Engineer: The target is a DUF1033 family protein from an unclassified Sporosarcina, possibly just one domain of it: MYEVVYMKADFEPWWMFEEWREYSVTSKTFTDSQSMQEHLQQLIEEMLPQFDYYEHRKGCFHAFWSDSEKHYCEGCEGDSQIYHGIIVLFNDRPNLS

The starting binder is a nanobody: QVQLVESGGGLVQPGGSLRLSCAASRSISSIFEMGWYRQAPGKERESVASHYTSGHAKYADSVKGRFTISRDNAKNTVYLQMNSLKPEDTAVYYCTTSDLFGDDRSWGQGTQVTVSS

Predicted structure:
């Protein structure tokens, strides 16, 4: 069972902090790899023009961000960068290649 | 893996232009990301430009408006057009590829670009 999770957080998705699912906005599940890959590619292509920056790691973590999208962090006494993240899971674990 | 060979580097005066080429050993039409990184002496390798199969490109802030990345699928070649060159653009430029679902990145051997009067 594959899952593609879209999340929005003030950290990159590859950190996978214990509470990371609290930042999940949407997710979609797939029984086969090909359907998952087609969905992921379409999602990435849709997000590419929306953000200034993109980084991807390990075949399963993707981060999109722009300098203009930040959240004031009172504990940090400054702005925190907002990341639009995608995590690809296989059986509840990162889909590492 | 993909073998990558860069060419087009050299010495140029500030304000000048160069065009880097990167020839790939196989078809690039399905390679998710092709791009250029650079490394100046004593500095870490940094991303300069990336081109995706969608046709979109991303650029480092320091080169936006001056550099353009493009692909020619028929020639299996990626280009970096560098205009309005500055001394701080001096570096070894590396062609690179990355797949959407893989963790492996392929690298060329690099081509030297020197911007000096």
């Amino acid at each position: 069972m594959y899952e593609v999770v879209y999340m929005k957080a003030d950290f990159e998705p590859w950190w996978m902090f214990e509470e990371w699912r609290e930042y999940s906005v949407t997710s979609k599940t797939f029984t086969d790899s090909q359907s998952m890959q087609e969905h992921l590619q379409q999602l990435i292509e849709e997000m590419l023009p929306q953000f200034d920056y993109y980084e991807h790691r390990k075949g399963c973590f993707h981060a999109f961000w722009s300098d203009s999208e930040k959240h004031y962090c009172e504990g940090c006494e400054g702005d925190s960068q907002i990341y639009h993240g995608i995590i690809v899971l296989f059986n509840d674990r990162p889909n590492l290649s | 893996q993909v073998q990558l060979v860069e060419s087009g580097g050299g010495l140029v005066q500030p304000g000048g232009s160069l065009r880097l080429s990167c020839a790939a050993s196989r078809s690039i039409s399905s390679i998710f990301e092709m791009g250029w990184y650079r490394q100046a002496p004593g500095k870490e390798r940094e991303s300069v430009a990336s081109h995706y199969t969608s046709g979109h490109a991303k650029y480092a802030d320091s080169v936006k408006g001056r550099f353009t990345i493009s692909r020619d699928n028929a020639k299996n070649t990626v280009y970096l057009q560098m205009n309005s060159l500055k001394p701080e653009d001096t570096a070894v430029y590396y062609c690179t590829t990355s797949d959407l679902f893989g963790d492996d990145r392929s690298w060329g051997q690099g081509t030297q670009v020197t911007v000096s009067s």

Where does it sit?

Analyst: It covers a helical stretch of the target, from M36 to P49, and the neighbouring strands and loops, including Y54, H56, K58 and S97. CDR2 lies near target L48, CDR3 reaches toward M36 and L40, and CDR1 sits between them. Numbering is sequential along each chain, without an antibody scheme, and both chains have an H56 and a K58. All structures and outcomes here are predictions, and none rests on a binding measurement. Each mutant is compared with the reference, meaning the best design so far.

Engineer: What does T53→F/H56→Y/K58→Q do in the binder's CDR2?

Analyst: It is predicted to bind far worse, with no reliable placement on the target. In the reference, binder H56 rests against target L48 and P49, while binder K58 hydrogen-bonds to the backbone of target L48 and F51. Glutamine may fall short of those bonds, or the new rings may crowd the helix, but the edits can't be separated.

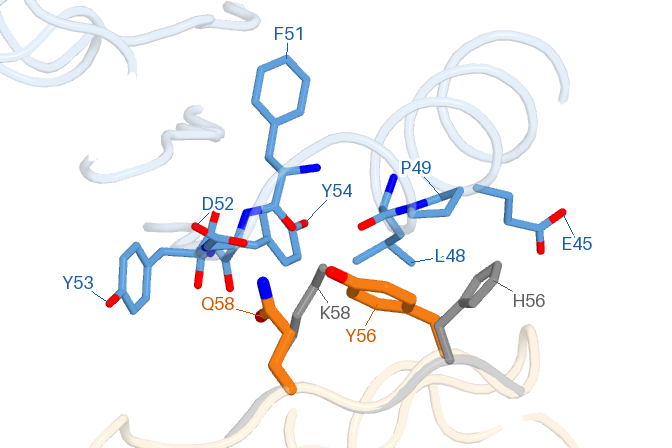
Binder H56→Y/K58→Q overlaid on the reference pose near target L48, P49 and F51, with old side chains gray, new ones orange and target residues blue. The close-ups each come from a single predicted structure, whose polar contacts are dashed; only those that persist from model to model count as bonds in the text.

Engineer: And S54→E, in the same loop?

Analyst: The modelled interface deteriorates sharply, and the pose becomes uncertain. Binder S54 only grazes target E45 and L48. A glutamate would bring extra bulk and a negative charge next to E45, so repulsion is a plausible cause.

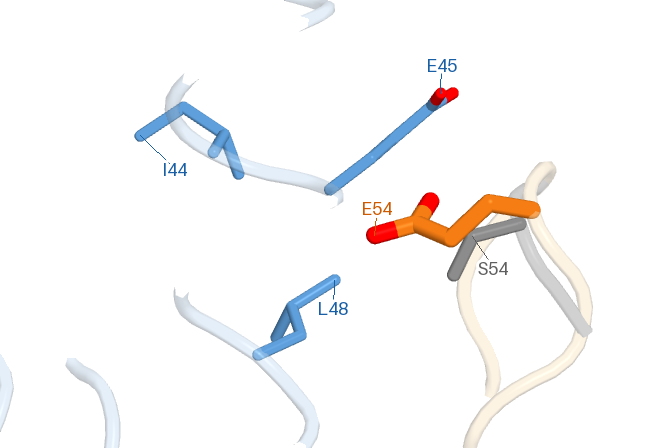
Binder S54→E overlaid on the reference pose beside target I44, E45 and L48.

Engineer: How does F32→L in CDR1 fare?

Analyst: That is a large predicted loss, leaving no dependable pose. The binder's phenylalanine lies against target I44, Y54 and H56. Leucine is still hydrophobic, so the result suggests that this partly aromatic patch needs the size and flat face of the ring.

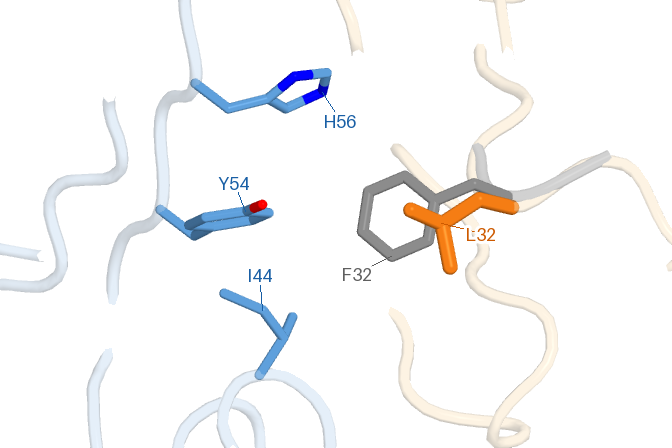
Binder F32→L overlaid on the reference pose among target I44, Y54 and H56.

Engineer: What about K58→R/F101→I, across CDR2 and CDR3?

Analyst: Predicted binding is about the same, so the reference stays. Arginine keeps the lysine's backbone hydrogen bonds, adds one to the backbone of target D52, and extends along target Y53 and Y54. Binder T53 also gains a bond to target Q41. Isoleucine retains target M36 and Q37 but loses L40. Gains and losses may cancel, or each may matter little.

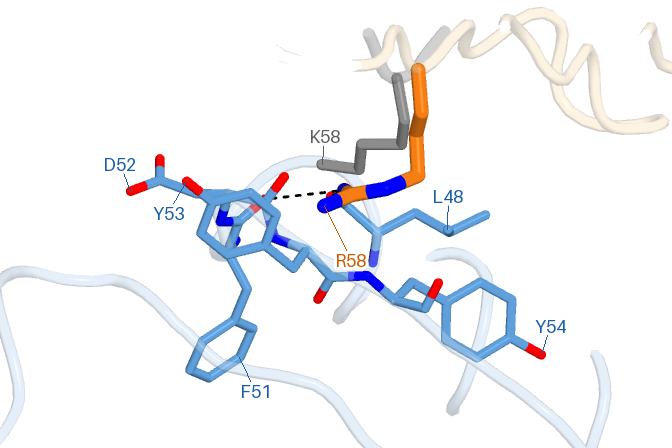
Binder K58→R with target L48, F51, D52, Y53 and Y54.

Engineer: What happens with R105→Y in CDR3?

Analyst: It is predicted to destabilize the complex. Both side chains only brush target H56, and framework residue D61 actually gains contact with target Y53. The contacts don't explain the loss.

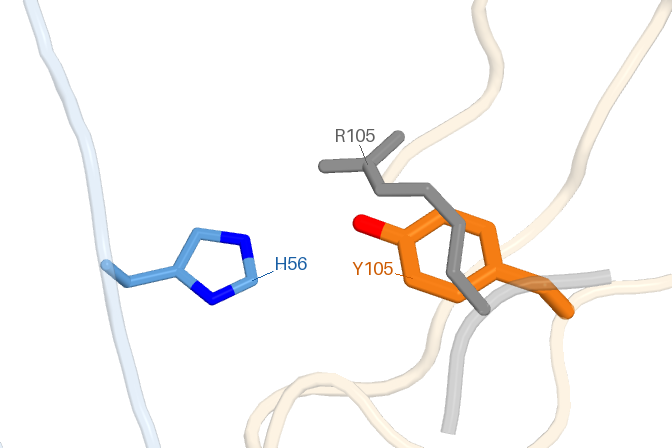
Binder R105→Y near target H56.

Engineer: And D99→G in that loop?

Analyst: This mutant is predicted to bind worse, although binder position 99 has only a marginal contact with target H56 either way. Glycine allows more backbone motion, so my inference is that CDR3 holds its shape less well.

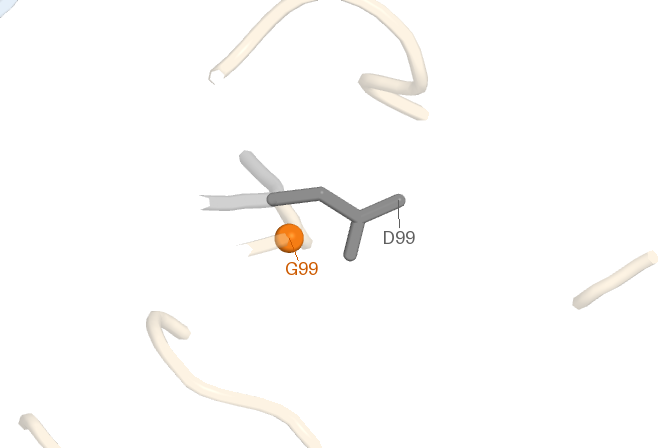
Binder D99→G, with no target residue close enough to be drawn.

Engineer: How about F32→V/E33→H in CDR1?

Analyst: The predicted loss is large, and the binder has no clear placement. The edits remove both the ring lying on target I44 and Y54 and the glutamate that hydrogen-bonds to target H56. Since leucine at 32 is already costly, the smaller valine could be enough, though histidine may contribute.

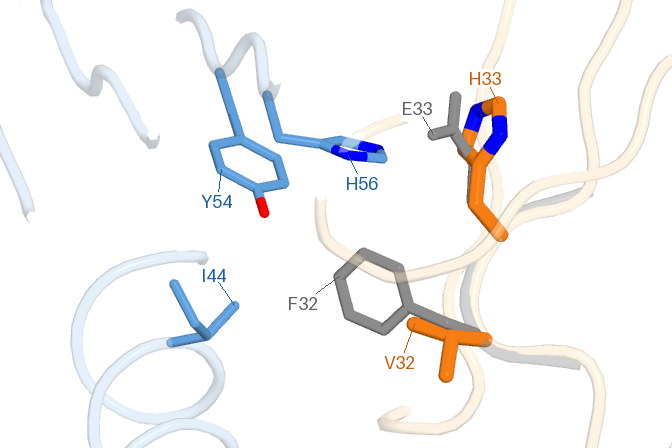
Binder F32→V/E33→H overlaid on the reference pose by target I44, Y54 and H56.

Engineer: What comes of F32→Y/Y52→S/H56→D, in CDR1 and CDR2?

Analyst: The complex is predicted to be strongly destabilized, with its arrangement unresolved. Binder Y52 and H56 both cover target L48, and also reach target Y54 and P49 respectively. Small polar replacements would probably leave that hydrophobic surface bare. This mutant can't tell us whether tyrosine alone is tolerated at 32.

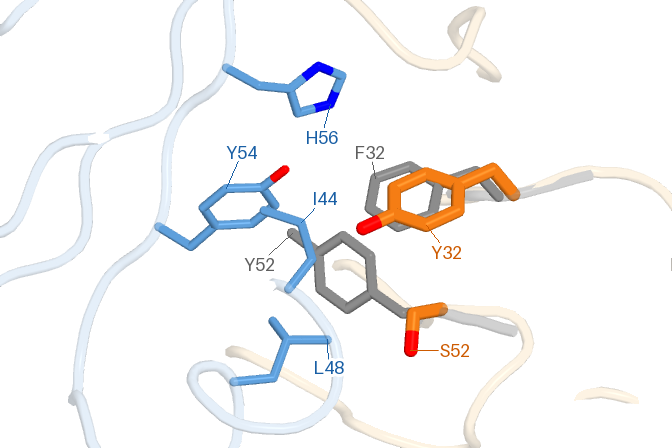
Binder F32→Y/Y52→S overlaid on the reference pose near target I44, L48, Y54 and H56.

Engineer: And E33→Q by itself?

Analyst: The modelled interface deteriorates. Yet glutamine keeps the hydrogen bond to target H56, and CDR3 even gains contacts with target Q37 and G59. Perhaps a charged carboxylate is a better partner for the histidine than a neutral amide is. The contacts alone wouldn't suggest a loss.

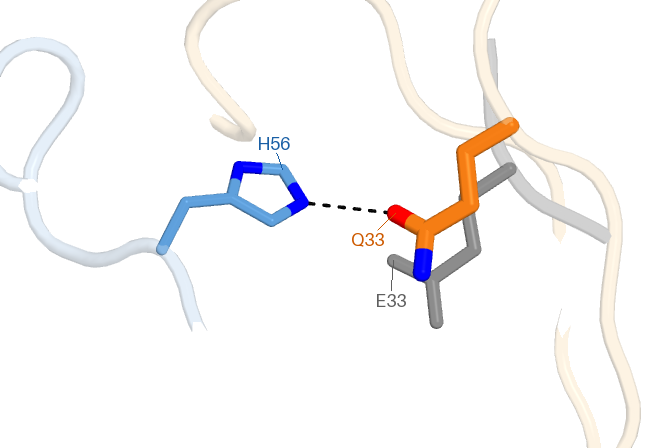
Binder E33→Q beside target H56.

Engineer: What does E33→P/Y52→D/S54→N give?

Analyst: It is predicted to bind much worse, and no trustworthy pose emerges. Proline can't make the side-chain bond to target H56 and may distort CDR1. Aspartate puts a charge where the tyrosine covers target L48 and Y54, and asparagine adds bulk near target E45. Any of these could be responsible.

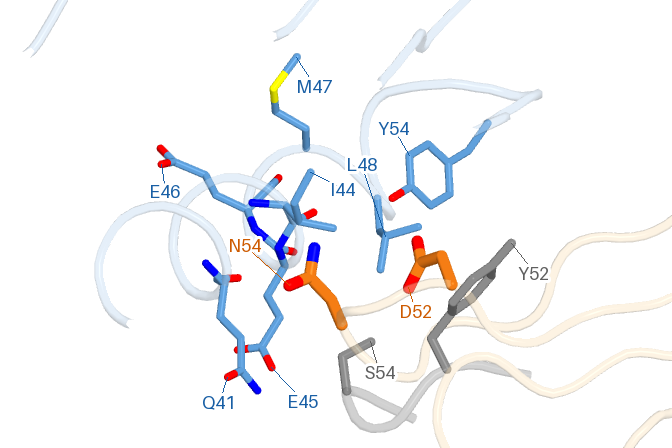
Binder Y52→D/S54→N overlaid on the reference pose near target E45, L48 and Y54.

Engineer: How does L100→A in CDR3 turn out?

Analyst: It brings a large predicted loss, with the binding position in doubt. The binder's leucine sits against L40 and Q41 on the target helix. Alanine's methyl group can't fill the same space, which suggests that the leucine is a hydrophobic anchor for CDR3.

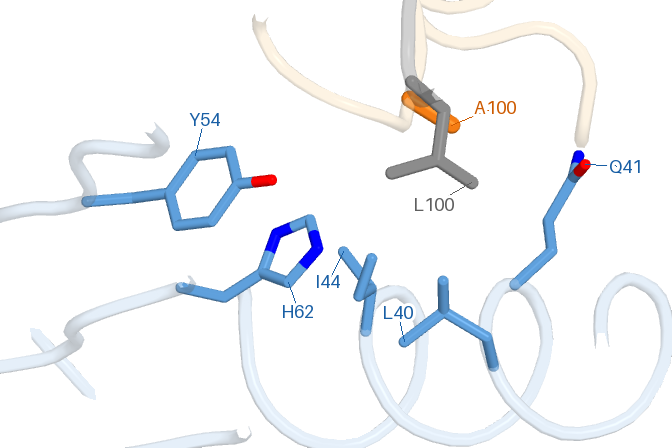
Binder L100→A with target L40, Q41, I44, Y54 and H62.

Engineer: What about S98→Q, also in CDR3?

Analyst: The modelled interface improves, and this mutant becomes the reference. Serine hardly reaches target H56, whereas the longer glutamine lies against it. It probably fills spare room beside a histidine that binder F32 and E33 already engage, while staying polar enough for a partly exposed position.

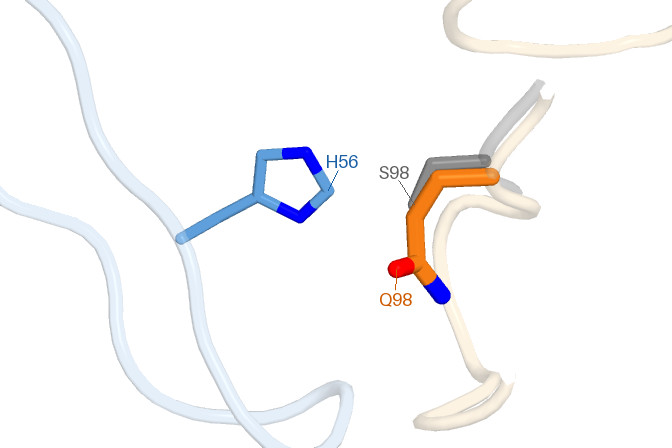
Binder S98→Q beside target H56.

Engineer: With Q98 in place, what does F101→L/D103→Q do?

Analyst: It is predicted to bind better, so both edits carry forward. Leucine keeps target M36 and Q37 but gives up L40 and a backbone hydrogen bond to S97. Glutamine loses the aspartate's bond to the backbone of target K58, stays against that residue and reaches target L96. Binder L100 also picks up target Q37. The loop may fit more comfortably overall, but neither edit can take the credit alone.

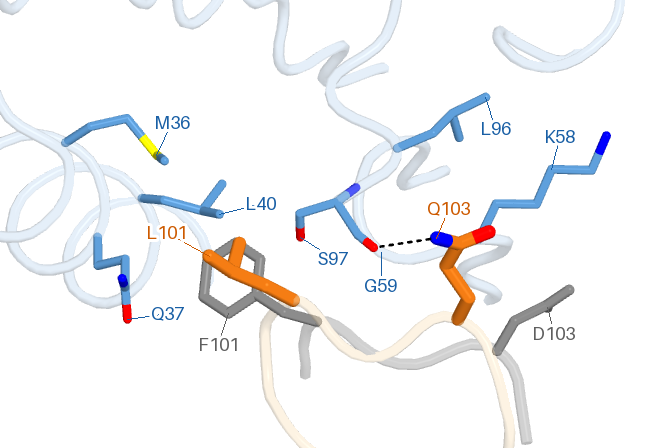
Binder F101→L/D103→Q with target M36, Q37, L40, K58, L96 and S97.

Engineer: And T53→D/K58→G/L101→M on that reference?

Analyst: The modelled interface deteriorates badly, and the pose is no longer credible. Binder T53 hydrogen-bonds to target Q41 in this reference, and aspartate would add a negative charge near target E45. Glycine removes the lysine that bonds to the backbone of target L48 and F51. Methionine, facing target M36 and Q37, looks milder, but its effect isn't isolated.

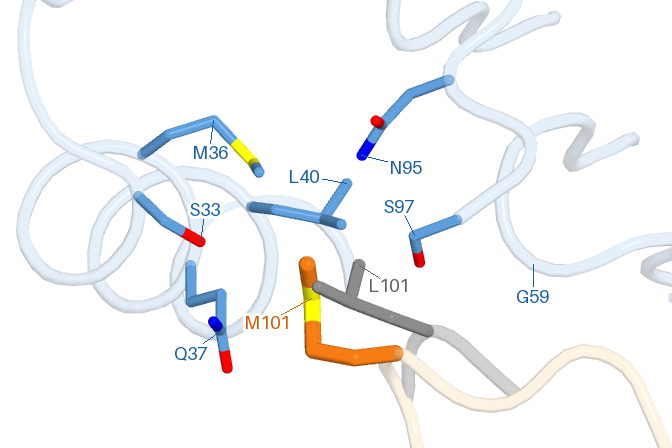
Binder L101→M overlaid on the reference pose near target M36, Q37 and L40.

Engineer: How does H56→W/K58→Y in CDR2 compare?

Analyst: Predicted binding is far worse, without a settled pose. Tryptophan may be too large for the histidine's place against target L48 and P49, and tyrosine is unlikely to reproduce the lysine's backbone bonds. Among the replacements at binder 58, only arginine appears in a mutant that holds level. That suggests a need for a long, positive donor, though all come with other edits.

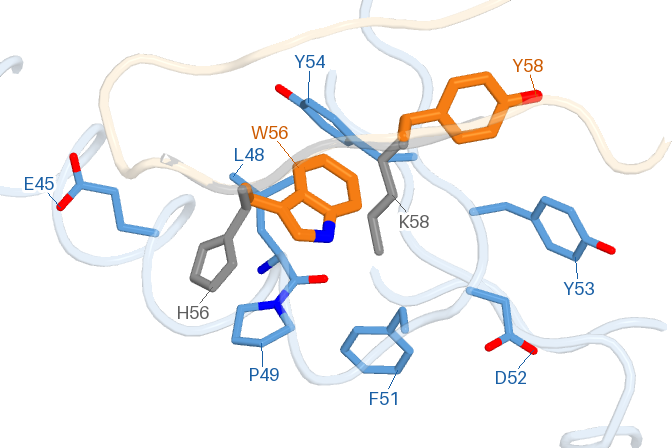
Binder H56→W/K58→Y overlaid on the reference pose near target L48, P49, F51 and D52.

Engineer: What happens with R105→T?

Analyst: There is essentially no predicted change, and the reference keeps its arginine. Threonine makes no consistent contact with the target. Binder F32 loses target Y54 and binder Q98 loses target H56, while binder D61 is no longer close to the like charge of target D67. Arginine seems dispensable here, so the earlier loss may reflect something about tyrosine itself.

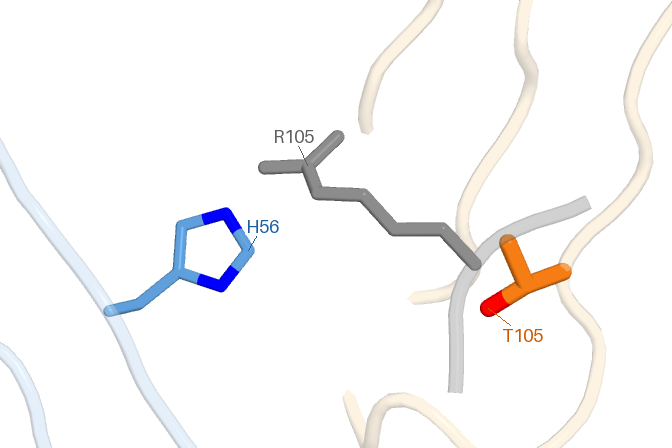
Binder R105→T near target H56.

Engineer: And E33→D/L101→F?

Analyst: That is predicted to destabilize the complex severely, leaving the placement uncertain. Aspartate keeps the charge but may be too short to bond to target H56. Phenylalanine at 101 fits against target M36 and Q37 in the starting design, which points toward the aspartate, although the ring may suit the altered CDR3 less well.

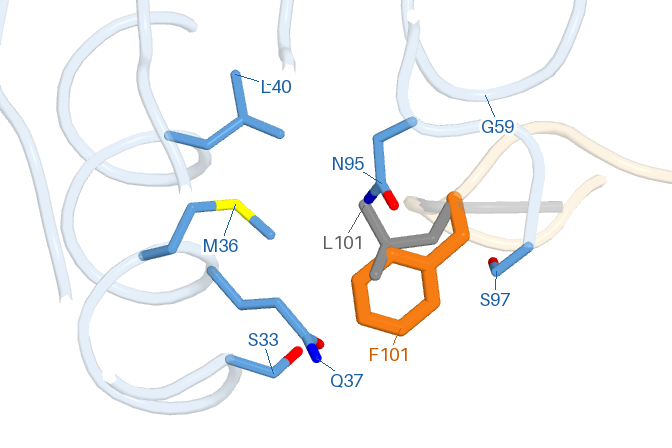
Binder L101→F overlaid on the reference pose near target M36, Q37 and L40.

Engineer: What does L100→F/L101→F/G102→L do in CDR3?

Analyst: It gives a large predicted loss and no convincing pose. In the reference, the leucines fit against target M36, Q37 and L40, and binder G102 makes a backbone-to-backbone hydrogen bond with target G59. Enlarging these neighbours together probably overcrowds the loop, though no single edit can be blamed.

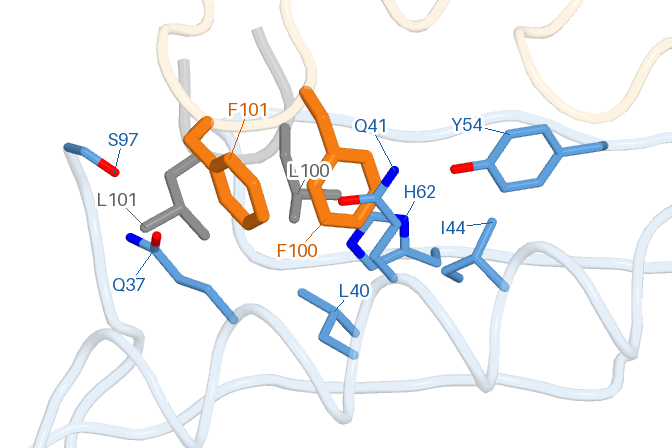
Binder L100→F/L101→F near target Q37, L40, Q41 and I44.

Engineer: How about M34→V/T53→S/G102→A, one edit in each CDR?

Analyst: This is predicted to stabilize the complex, and it becomes the reference. Serine keeps the hydrogen bond to target Q41, alanine keeps the backbone bond to target G59, and binder 34 has no regular target contact before or after. Binder L100 loses target Q37, and binder D61 is no longer near target D67. Less repulsion or a stiffer CDR3 might help, but the contacts don't establish a cause or single out an edit.

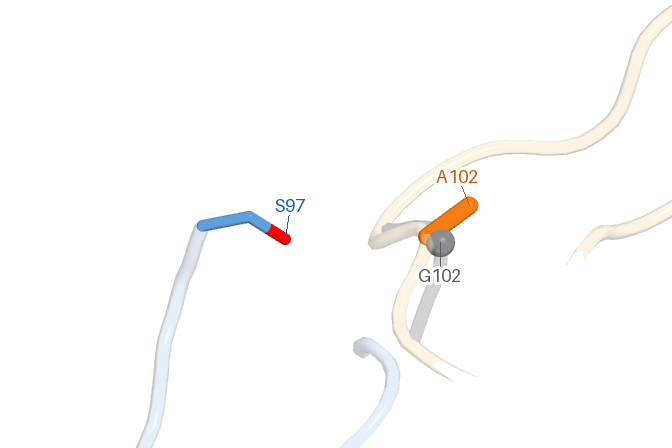
Binder G102→A near target S97.

Engineer: Which design is best overall?

Analyst: That mutant, which carries M34→V/T53→S/S98→Q/F101→L/G102→A/D103→Q. It is predicted to bind far better than the start, and its modelled interface is confident. Its sequence is: QVQLVESGGGLVQPGGSLRLSCAASRSISSIFEVGWYRQAPGKERESVASHYSSGHAKYADSVKGRFTISRDNAKNTVYLQMNSLKPEDTAVYYCTTQDLLAQDRSWGQGTQVTVSS

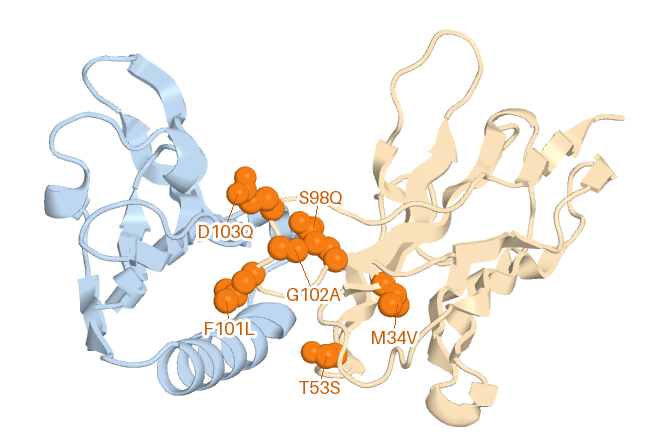
The whole final complex, with the target pale blue, the binder pale orange and side chains that differ from the start as orange spheres.

Engineer: So what does this target want from a binder?

Analyst: The predictions favor hydrophobic cover along the target helix and its neighbouring strand. Binder F32 supplies a ring against target I44, Y54 and H56, and binder L100 supplies a substantial aliphatic side chain against target L40. Binder Y52 and H56 cover target L48, and leucine at 101 suits target M36 and Q37, although those positions are only varied in combination.

Around that core, they favor polar groups with the right reach. These are glutamate at binder 33 and glutamine at 98 for target H56, and lysine or perhaps arginine at 58 for the backbone of target L48 and F51. The best design also has a small hydroxyl side chain at 53 for target Q41, alanine at 102 by target G59, and glutamine at 103 against target K58 and L96.

They argue against shrinking binder F32 or L100, neutralizing E33, or placing glutamate at 54 next to target E45. Glycine at 99 and tyrosine at 105 are also disfavored despite little direct contact, as is adding several bulky side chains at once to CDR2 or the tip of CDR3.